Target, a DUF3791 domain-containing protein from Prevotellaceae (possibly one domain of it): MDKIRYINMCITQFGKAFGMPSDMSFNYLKEHKALDFIDECYAAEHLLSLDDAIHDMLIISRRNGGTI

Starting binder, a 125-residue nanobody: DVQLVESGGGLVQPGGSLRLSCAASGRTISTYVVGWFRQAPGKAREFVVAISPSGSTRDAVSLEGRFTISRDNAKNTVYLQINSLRPEDTAVYYCASSRLRGLLRSGSELPWDYWGQGTLVTVSS

A model of the two together, with the target as the first chain:
Amino acid sequence: MDKIRYINMCITQFGKAFGMPSDMSFNYLKEHKALDFIDECYAAEHLLSLDDAIHDMLIISRRNGGTI
Amino acid sequence: DVQLVESGGGLVQPGGSLRLSCAASGRTISTYVVGWFRQAPGKAREFVVAISPSGSTRDAVSLEGRFTISRDNAKNTVYLQINSLRPEDTAVYYCASSRLRGLLRSGSELPWDYWGQGTLVTVSS
């Protein structure tokens, strides 16, 4: 799976996990640096289960001001 | 937040075995990736092995499987079993932890949140 498709899948599935539409999920993850994280750490993160990758994005978001 | 204390280091002979412990306090580490690193005198710190919350492990290929990590969540402790000890294994061994599950795959590419003080292992004939 290429990187762009992987990141889009992460955005969509994060939104599903936390009850937000994909555009809100994108904005949340971008605002709290989780998209930067998944982009920079793609090599490691895409080898994880999707649930583990979503967990890591949540942790990074919380460290960067995220409230969910 | 999480405090990590290594123990079990000491002087051992080549070919021997040693078990190190990493006792955690402040928080349960059941949801943390825990890893072991080592630093020989005058050398860079290097990744040894890590274990995920689910029990999945990753070790450095150059260590030839001589290093085995395990966790005991009831005791809030992670262990490092070192077998077939060699003089080049002489180092200070550090325990580290993070909630980021990607660290199992990245090793030292991402910063680990919490570090112990280290325990010295000396292998000499």

The site is mostly helical. It offers the nonpolar target residues Phe37, Cys41, Ala44, Leu47, Ile59 and Ile60, with Leu48 in a loop, alongside the acidic Glu45, Asp52 and Asp56, and His55 and Arg63. Numbering is sequential along each chain, with no antibody scheme, so here residues from 99 upward belong to the binder's CDR3 loop and lower numbers to the target. Every structure and outcome below is a prediction, and none comes from measurement.

At the start, binder Leu100 rests against target Asp56, Ile59, Ile60 and Arg63. Arg101 lies along Asp52 and His55 and forms a salt bridge with Asp52, and both it and Gly102 make backbone hydrogen bonds to Asp56. Arg105 touches Ala44, Leu110 covers Phe37 and Cys41, and Asp113 pairs with Arg63. Each step alters the incumbent, the best design so far, and is judged against it.

The first step, Leu100Lys, ranks far worse than the starting design. The variant has no reliable placement on the target. Leucine sits against two target isoleucines, and putting a charged amine there probably costs more in lost hydration than nearby Asp56 can repay.

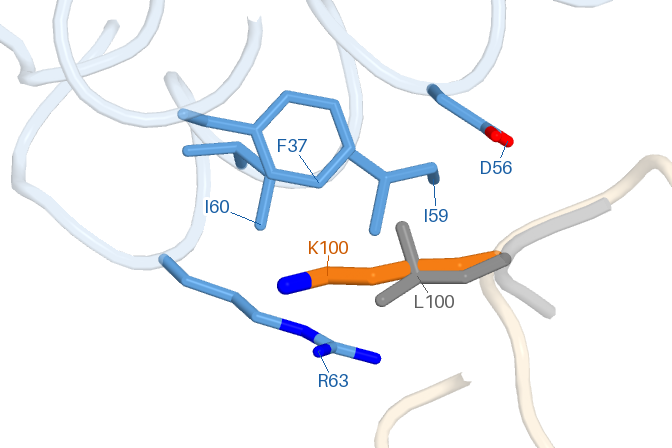
Leu100Lys, overlaid on the earlier pose near target Phe37, Asp56, Ile59, Ile60 and Arg63, with the old side chain gray, the new one orange and target residues blue. Only one of the repeated predictions is pictured each time, with dashes for its possible hydrogen bonds; only those that persist from model to model count as bonds in the text.

Arg99Trp scores below the incumbent. The arginine only grazes target His55 and Asp56, and with tryptophan the docking becomes uncertain. A bulky, rigid ring may disturb the loop, although such faint original contacts explain little.

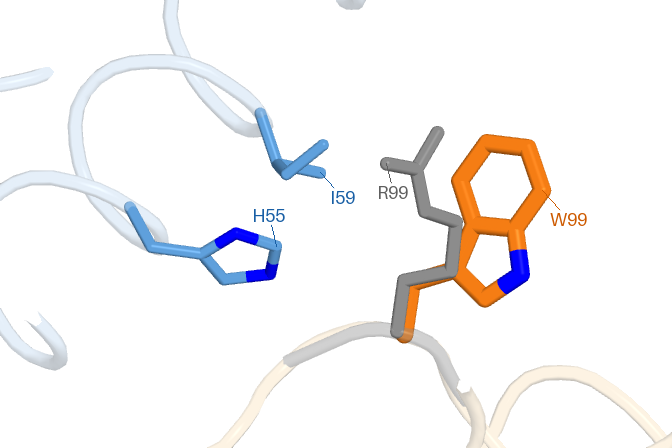
Arg99Trp beside target His55 and Ile59.

Arg101Tyr and Gly102Val together rank far better, giving a new incumbent. Tyr101 gives up the salt bridge but still lies against target Asp52 and His55. Valine places a side chain where glycine had none, reaching Phe37, Ala44, Glu45 and Leu48. Both backbone hydrogen bonds to Asp56 survive, and binder Arg99 now meets Ile59. Filling vacant, largely nonpolar space is a plausible source of the gain, but the two substitutions cannot be credited separately.

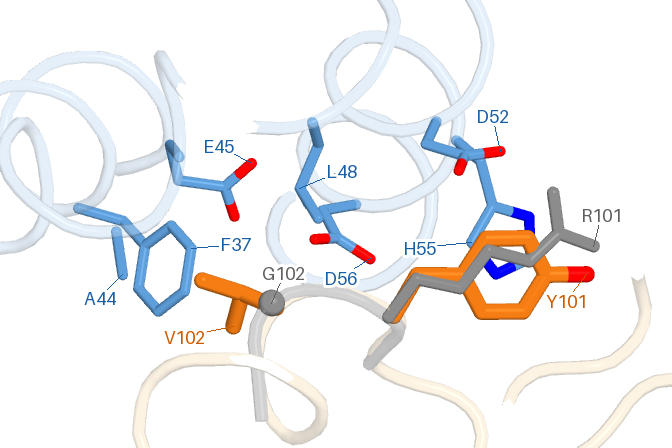
Arg101Tyr and Gly102Val among target Phe37, Ala44, Glu45, Leu48, Asp52, His55 and Asp56.

Arg99Glu is superior by the score and is carried forward. Like the arginine in the incumbent, glutamate makes a backbone hydrogen bond to target His55 and leans on Ile59, but it adds a salt bridge with Arg63. Reversing the charge appears to turn a positive neighbor into a partner at no cost to the other contacts.

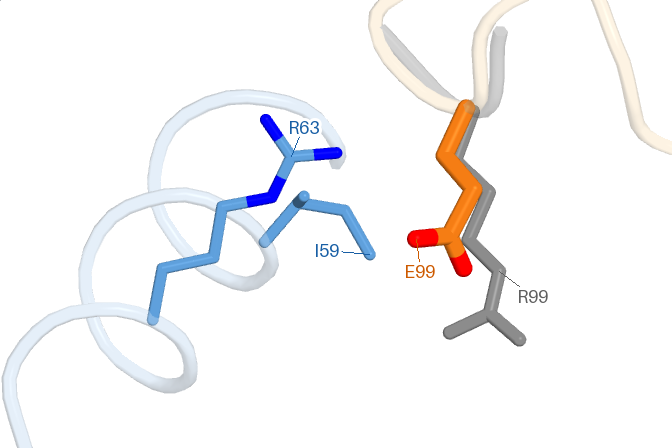
Arg99Glu with target Ile59 and Arg63.

Combining Leu100Asn with Arg105Tyr gives a design that scores far below the incumbent. Asn100 hydrogen-bonds to target Asp56 and Arg63 but no longer reaches Ile60, while Tyr105 covers the same Ala44, Leu47 and Leu48 as the arginine did. The pose shifts, separating Glu99 from Ile59 and Val102 from Leu48. The new hydrogen bonds seem a poor trade for the nonpolar packing lost.

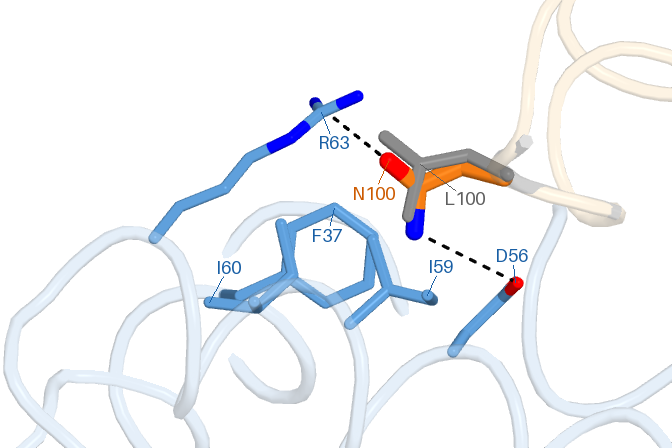
Leu100Asn near target Phe37, Asp56, Ile59, Ile60 and Arg63.

Leu100Ile paired with Tyr101Trp ranks far worse. Ile100 keeps target Ile59, Ile60 and Arg63, and exchanges Asp56 for Phe37. Trp101 retains the tyrosine's contacts and adds a hydrogen bond to His55. These changes look harmless and do not account for the drop. Isoleucine's branching next to the backbone or tryptophan's bulk could be responsible.

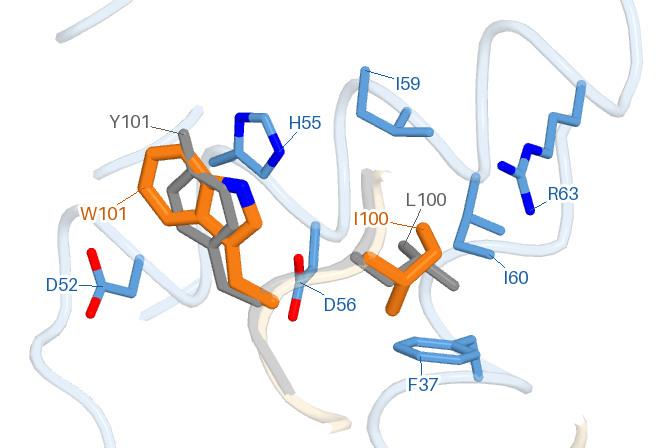
Leu100Ile and Tyr101Trp with target Phe37, Asp52, His55, Asp56, Ile59, Ile60 and Arg63.

With Arg105Gly and Ser106Tyr, the design is far inferior by the score. Arginine's long side chain covers target Ala44, Leu47 and Leu48, whereas glycine only brushes Ala44. Tyr106 settles against Cys41 and Ala44, where serine made scant contact, but Val102 loses Leu48. Uncovering the two target leucines may be costly, and the added ring may contribute too.

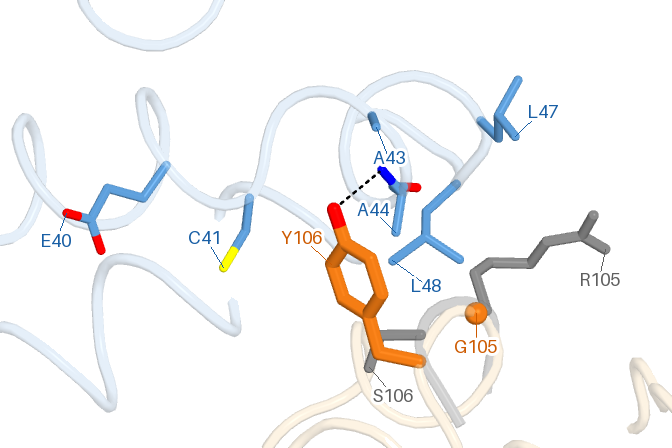
Arg105Gly and Ser106Tyr near target Glu40, Cys41, Ala43, Ala44, Leu47 and Leu48.

Ser108Ala ranks about level with the incumbent and is not kept. Neither residue makes lasting contact with the target, so removing the hydroxyl seems to matter little.

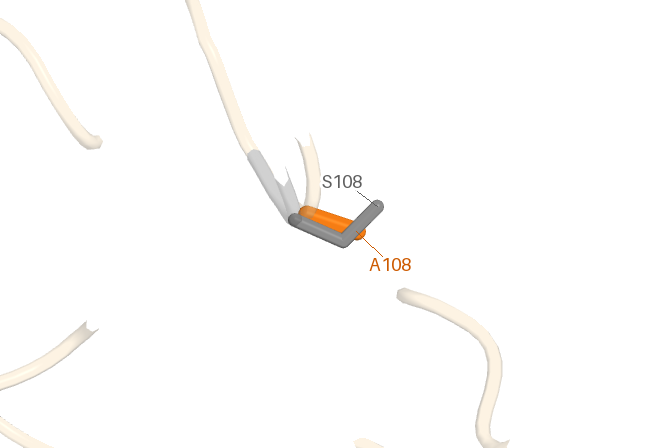
Ser108Ala, with no target residue close enough to draw.

Leu103Thr scores above the incumbent and takes its place. Neither leucine nor threonine is in steady contact with the target, so the contacts give no direct explanation. Elsewhere, binder Leu100 gains target Phe37 and leaves Arg63. The smaller, more polar residue may help indirectly, by changing how the loop sits.

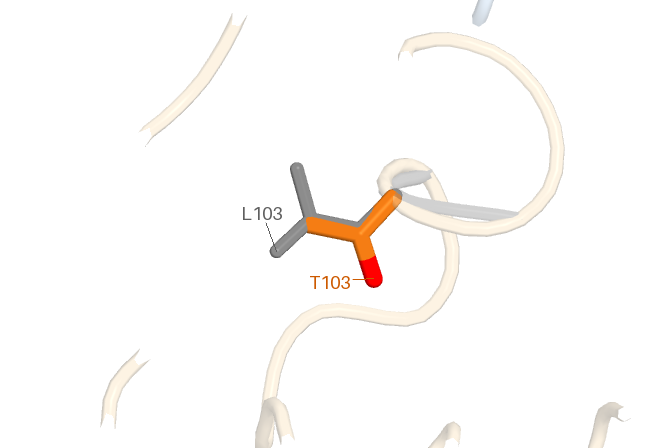
Leu103Thr, with no target residue near enough to be shown.

Arg105Tyr on its own scores much the same as the incumbent, so arginine stays. Either side chain covers target Ala44, Leu47 and Leu48, and in the variant Tyr101 also reaches Leu48. The position appears to need a surface to lay over this patch more than a positive charge. The result also points to Leu100Asn as the likely cause of the earlier pair's drop, although the incumbent has changed since then.

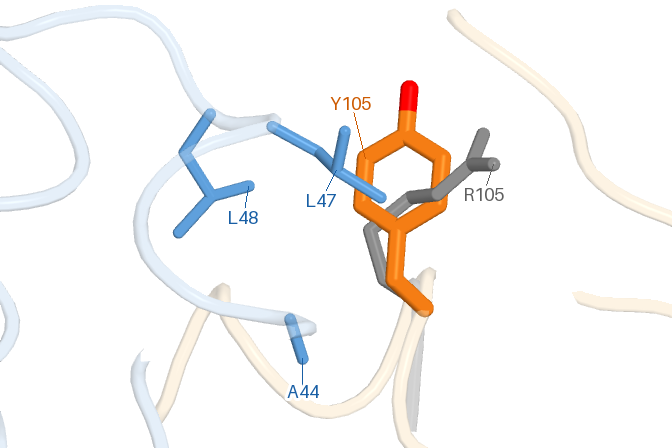
Arg105Tyr over target Ala44, Leu47 and Leu48.

A step with Leu100Trp and Arg105Leu ranks far worse. Trp100 keeps target Phe37, Ile59 and Ile60, loses Asp56 and touches Arg63, while Val102 loses its contact with Phe37. Leu105 preserves the arginine's contacts. This suggests that the large ring crowds the space shared by positions 100 and 102, though neither substitution is tested alone.

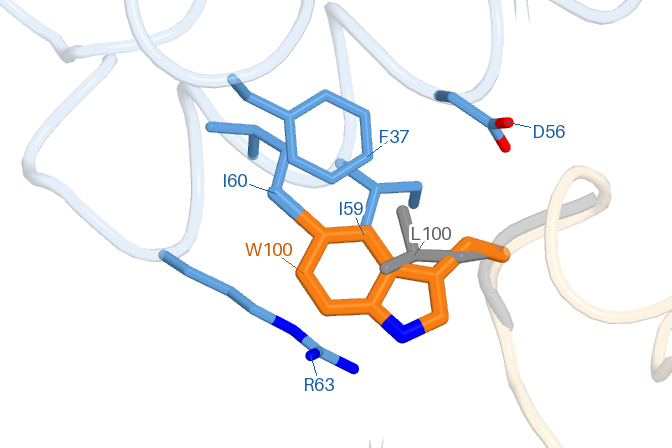
Leu100Trp among target Phe37, Asp56, Ile59, Ile60 and Arg63.

By the score, Asp113Ile is far inferior. Isoleucine can touch target Arg63 but cannot pair with its charge, and Glu99 loses its salt bridge to that residue as well. Arg105 also parts from Leu47. New contacts appear, with binder Leu110 on target Glu40, Pro111 on Phe37 and Tyr114 hydrogen-bonded to Arg63, yet they apparently do not make up for both salt bridges.

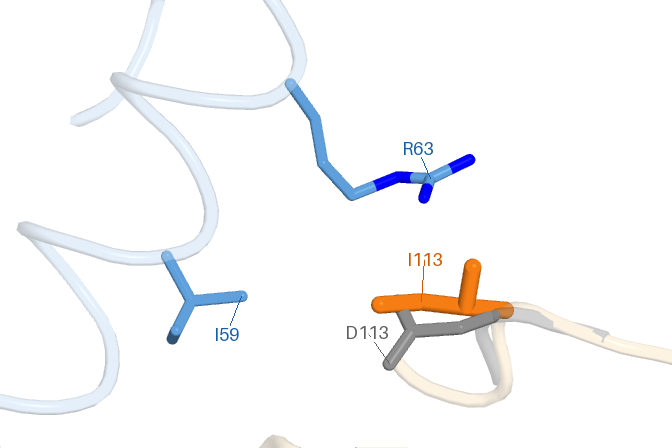
Asp113Ile near target Ile59 and Arg63, with the old binder overlaid on the new pose.

Leu100Arg scores far below the incumbent. Leucine's packing against target Phe37, Asp56, Ile59 and Ile60 gives way to a complex that cannot be modelled with confidence. As with lysine, a positive charge seems ill suited to a mostly nonpolar pocket bordered by Arg63.

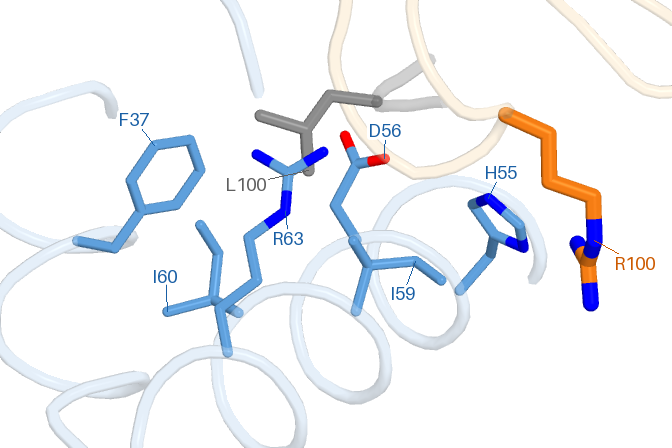
Leu100Arg, superimposed on the earlier pose, with target Phe37, His55, Asp56, Ile59, Ile60 and Arg63.

Ser106Phe ranks worse. Serine hardly reaches target Ala44, while phenylalanine lies against both Cys41 and Ala44, so the design loses ground despite added contact. The contacts do not show why. Tyrosine in the same place was also part of a lower-ranked design, hinting that this position accommodates rings poorly.

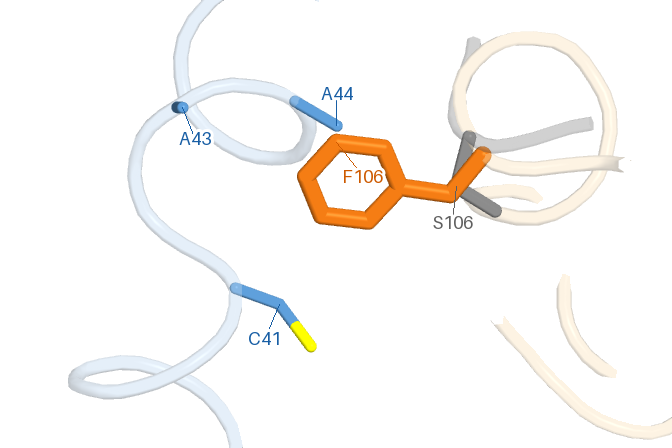
Ser106Phe beside target Cys41, Ala43 and Ala44.

Tyr101Glu is inferior by the score. Glutamate still lies along target Asp52 and His55 and keeps the backbone hydrogen bond to Asp56, but its carboxylate now sits close to that of Asp52. Repulsion is the likely penalty. An acid suits position 99, beside Arg63, yet two residues along it faces the opposite kind of neighbor.

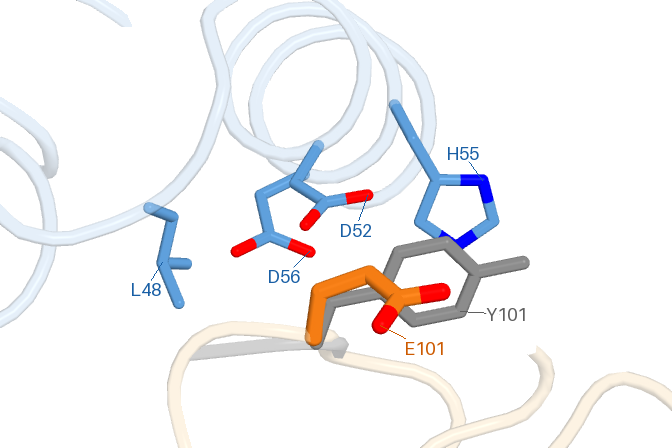
Tyr101Glu near target Leu48, Asp52, His55 and Asp56.

Together, Tyr101Arg and Val102Met score below the incumbent. Arg101 restores the salt bridge with target Asp52, and both backbone hydrogen bonds remain. Met102 keeps Ala44 and Glu45 and gains Cys41, but loses Phe37 and Leu48, while binder Leu110 loses Cys41. The longer methionine may fit less snugly than valine and intrude on Leu110. Whatever each substitution contributes, regaining the salt bridge is not enough.

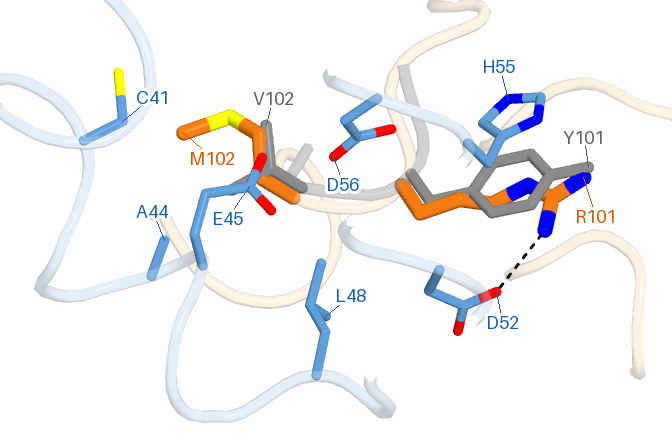
Tyr101Arg and Val102Met with target Cys41, Ala44, Glu45, Leu48, Asp52, His55 and Asp56.

Leu100Tyr ranks far worse. Where leucine nestles among target Phe37, Asp56, Ile59 and Ile60, tyrosine yields no dependable docking. The rigid ring and its hydroxyl probably fit that space badly, in keeping with the result for the tryptophan-containing pair.

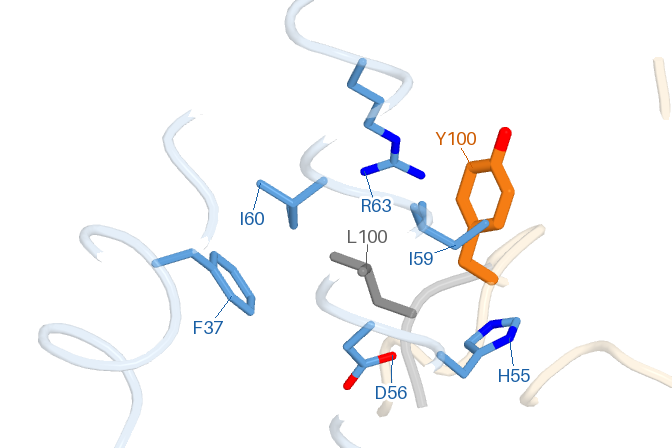
Leu100Tyr, placed on the earlier pose, near target Phe37, His55, Asp56, Ile59, Ile60 and Arg63.

Leu100Ala with Asp113Tyr scores far below the incumbent, and its position on the target is uncertain. Alanine removes most of the side chain that meets target Phe37, Ile59 and Ile60, and tyrosine removes an acidic partner of Arg63. Either loss could plausibly be enough.

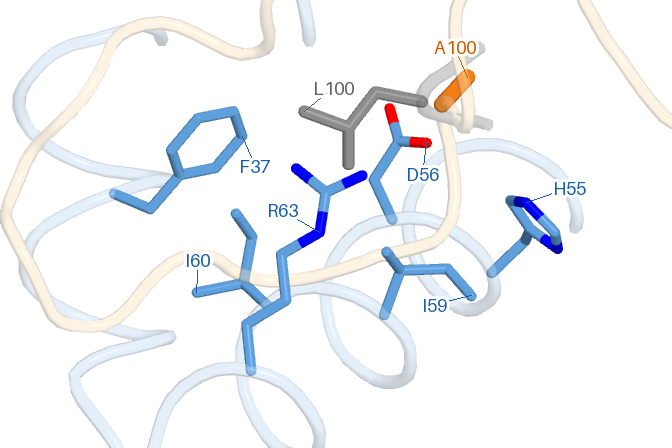
Leu100Ala, overlaid on the earlier pose, with target Phe37, His55, Asp56, Ile59, Ile60 and Arg63.

The best design overall carries Arg99Glu, Arg101Tyr, Gly102Val and Leu103Thr. It ranks far better than the starting nanobody, and its interface is predicted with confidence.

Its sequence is: DVQLVESGGGLVQPGGSLRLSCAASGRTISTYVVGWFRQAPGKAREFVVAISPSGSTRDAVSLEGRFTISRDNAKNTVYLQINSLRPEDTAVYYCASSELYVTLRSGSELPWDYWGQGTLVTVSS

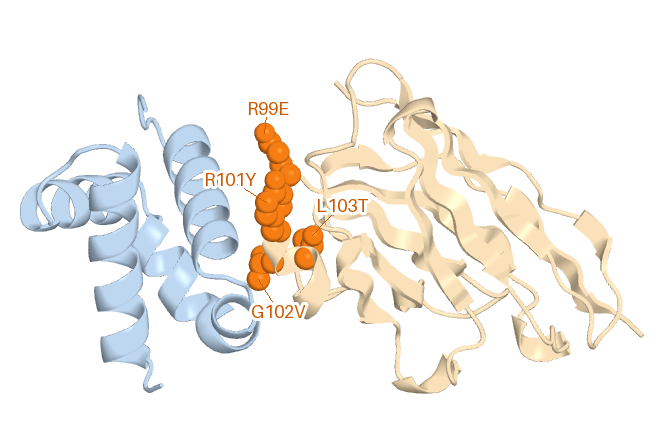
The final complex, with the target pale blue, the binder pale orange and the side chains that differ from the start as orange spheres.

For this target, the predictions favor a CDR3 with closely fitting nonpolar side chains and well-placed acids. Binder position 100 is best as leucine, against target Phe37, Ile59 and Ile60. Every design that replaces it ranks far worse, whether the newcomer is charged, polar, aromatic, small or isoleucine, although several also carry a second substitution. Tyr101 and Val102 are favored as a pair, with the ring along Asp52 and His55, the compact valine among Phe37, Ala44, Glu45 and Leu48, and both backbones hydrogen-bonded to Asp56. Glu99 and Asp113 supply negative charge for target Arg63.

Position 105 appears to need a side chain that covers target Ala44, Leu47 and Leu48, and arginine and tyrosine serve about equally. Leu110 covers Phe37 and Cys41, though no alternative is tested. Away from the target, threonine is preferred to leucine at 103, and serine or alanine will do at 108. The predictions argue against tryptophan at 99, an acid at 101 beside Asp52, a ring at 106 and giving up the charge at 113, even when such a change brings new contacts.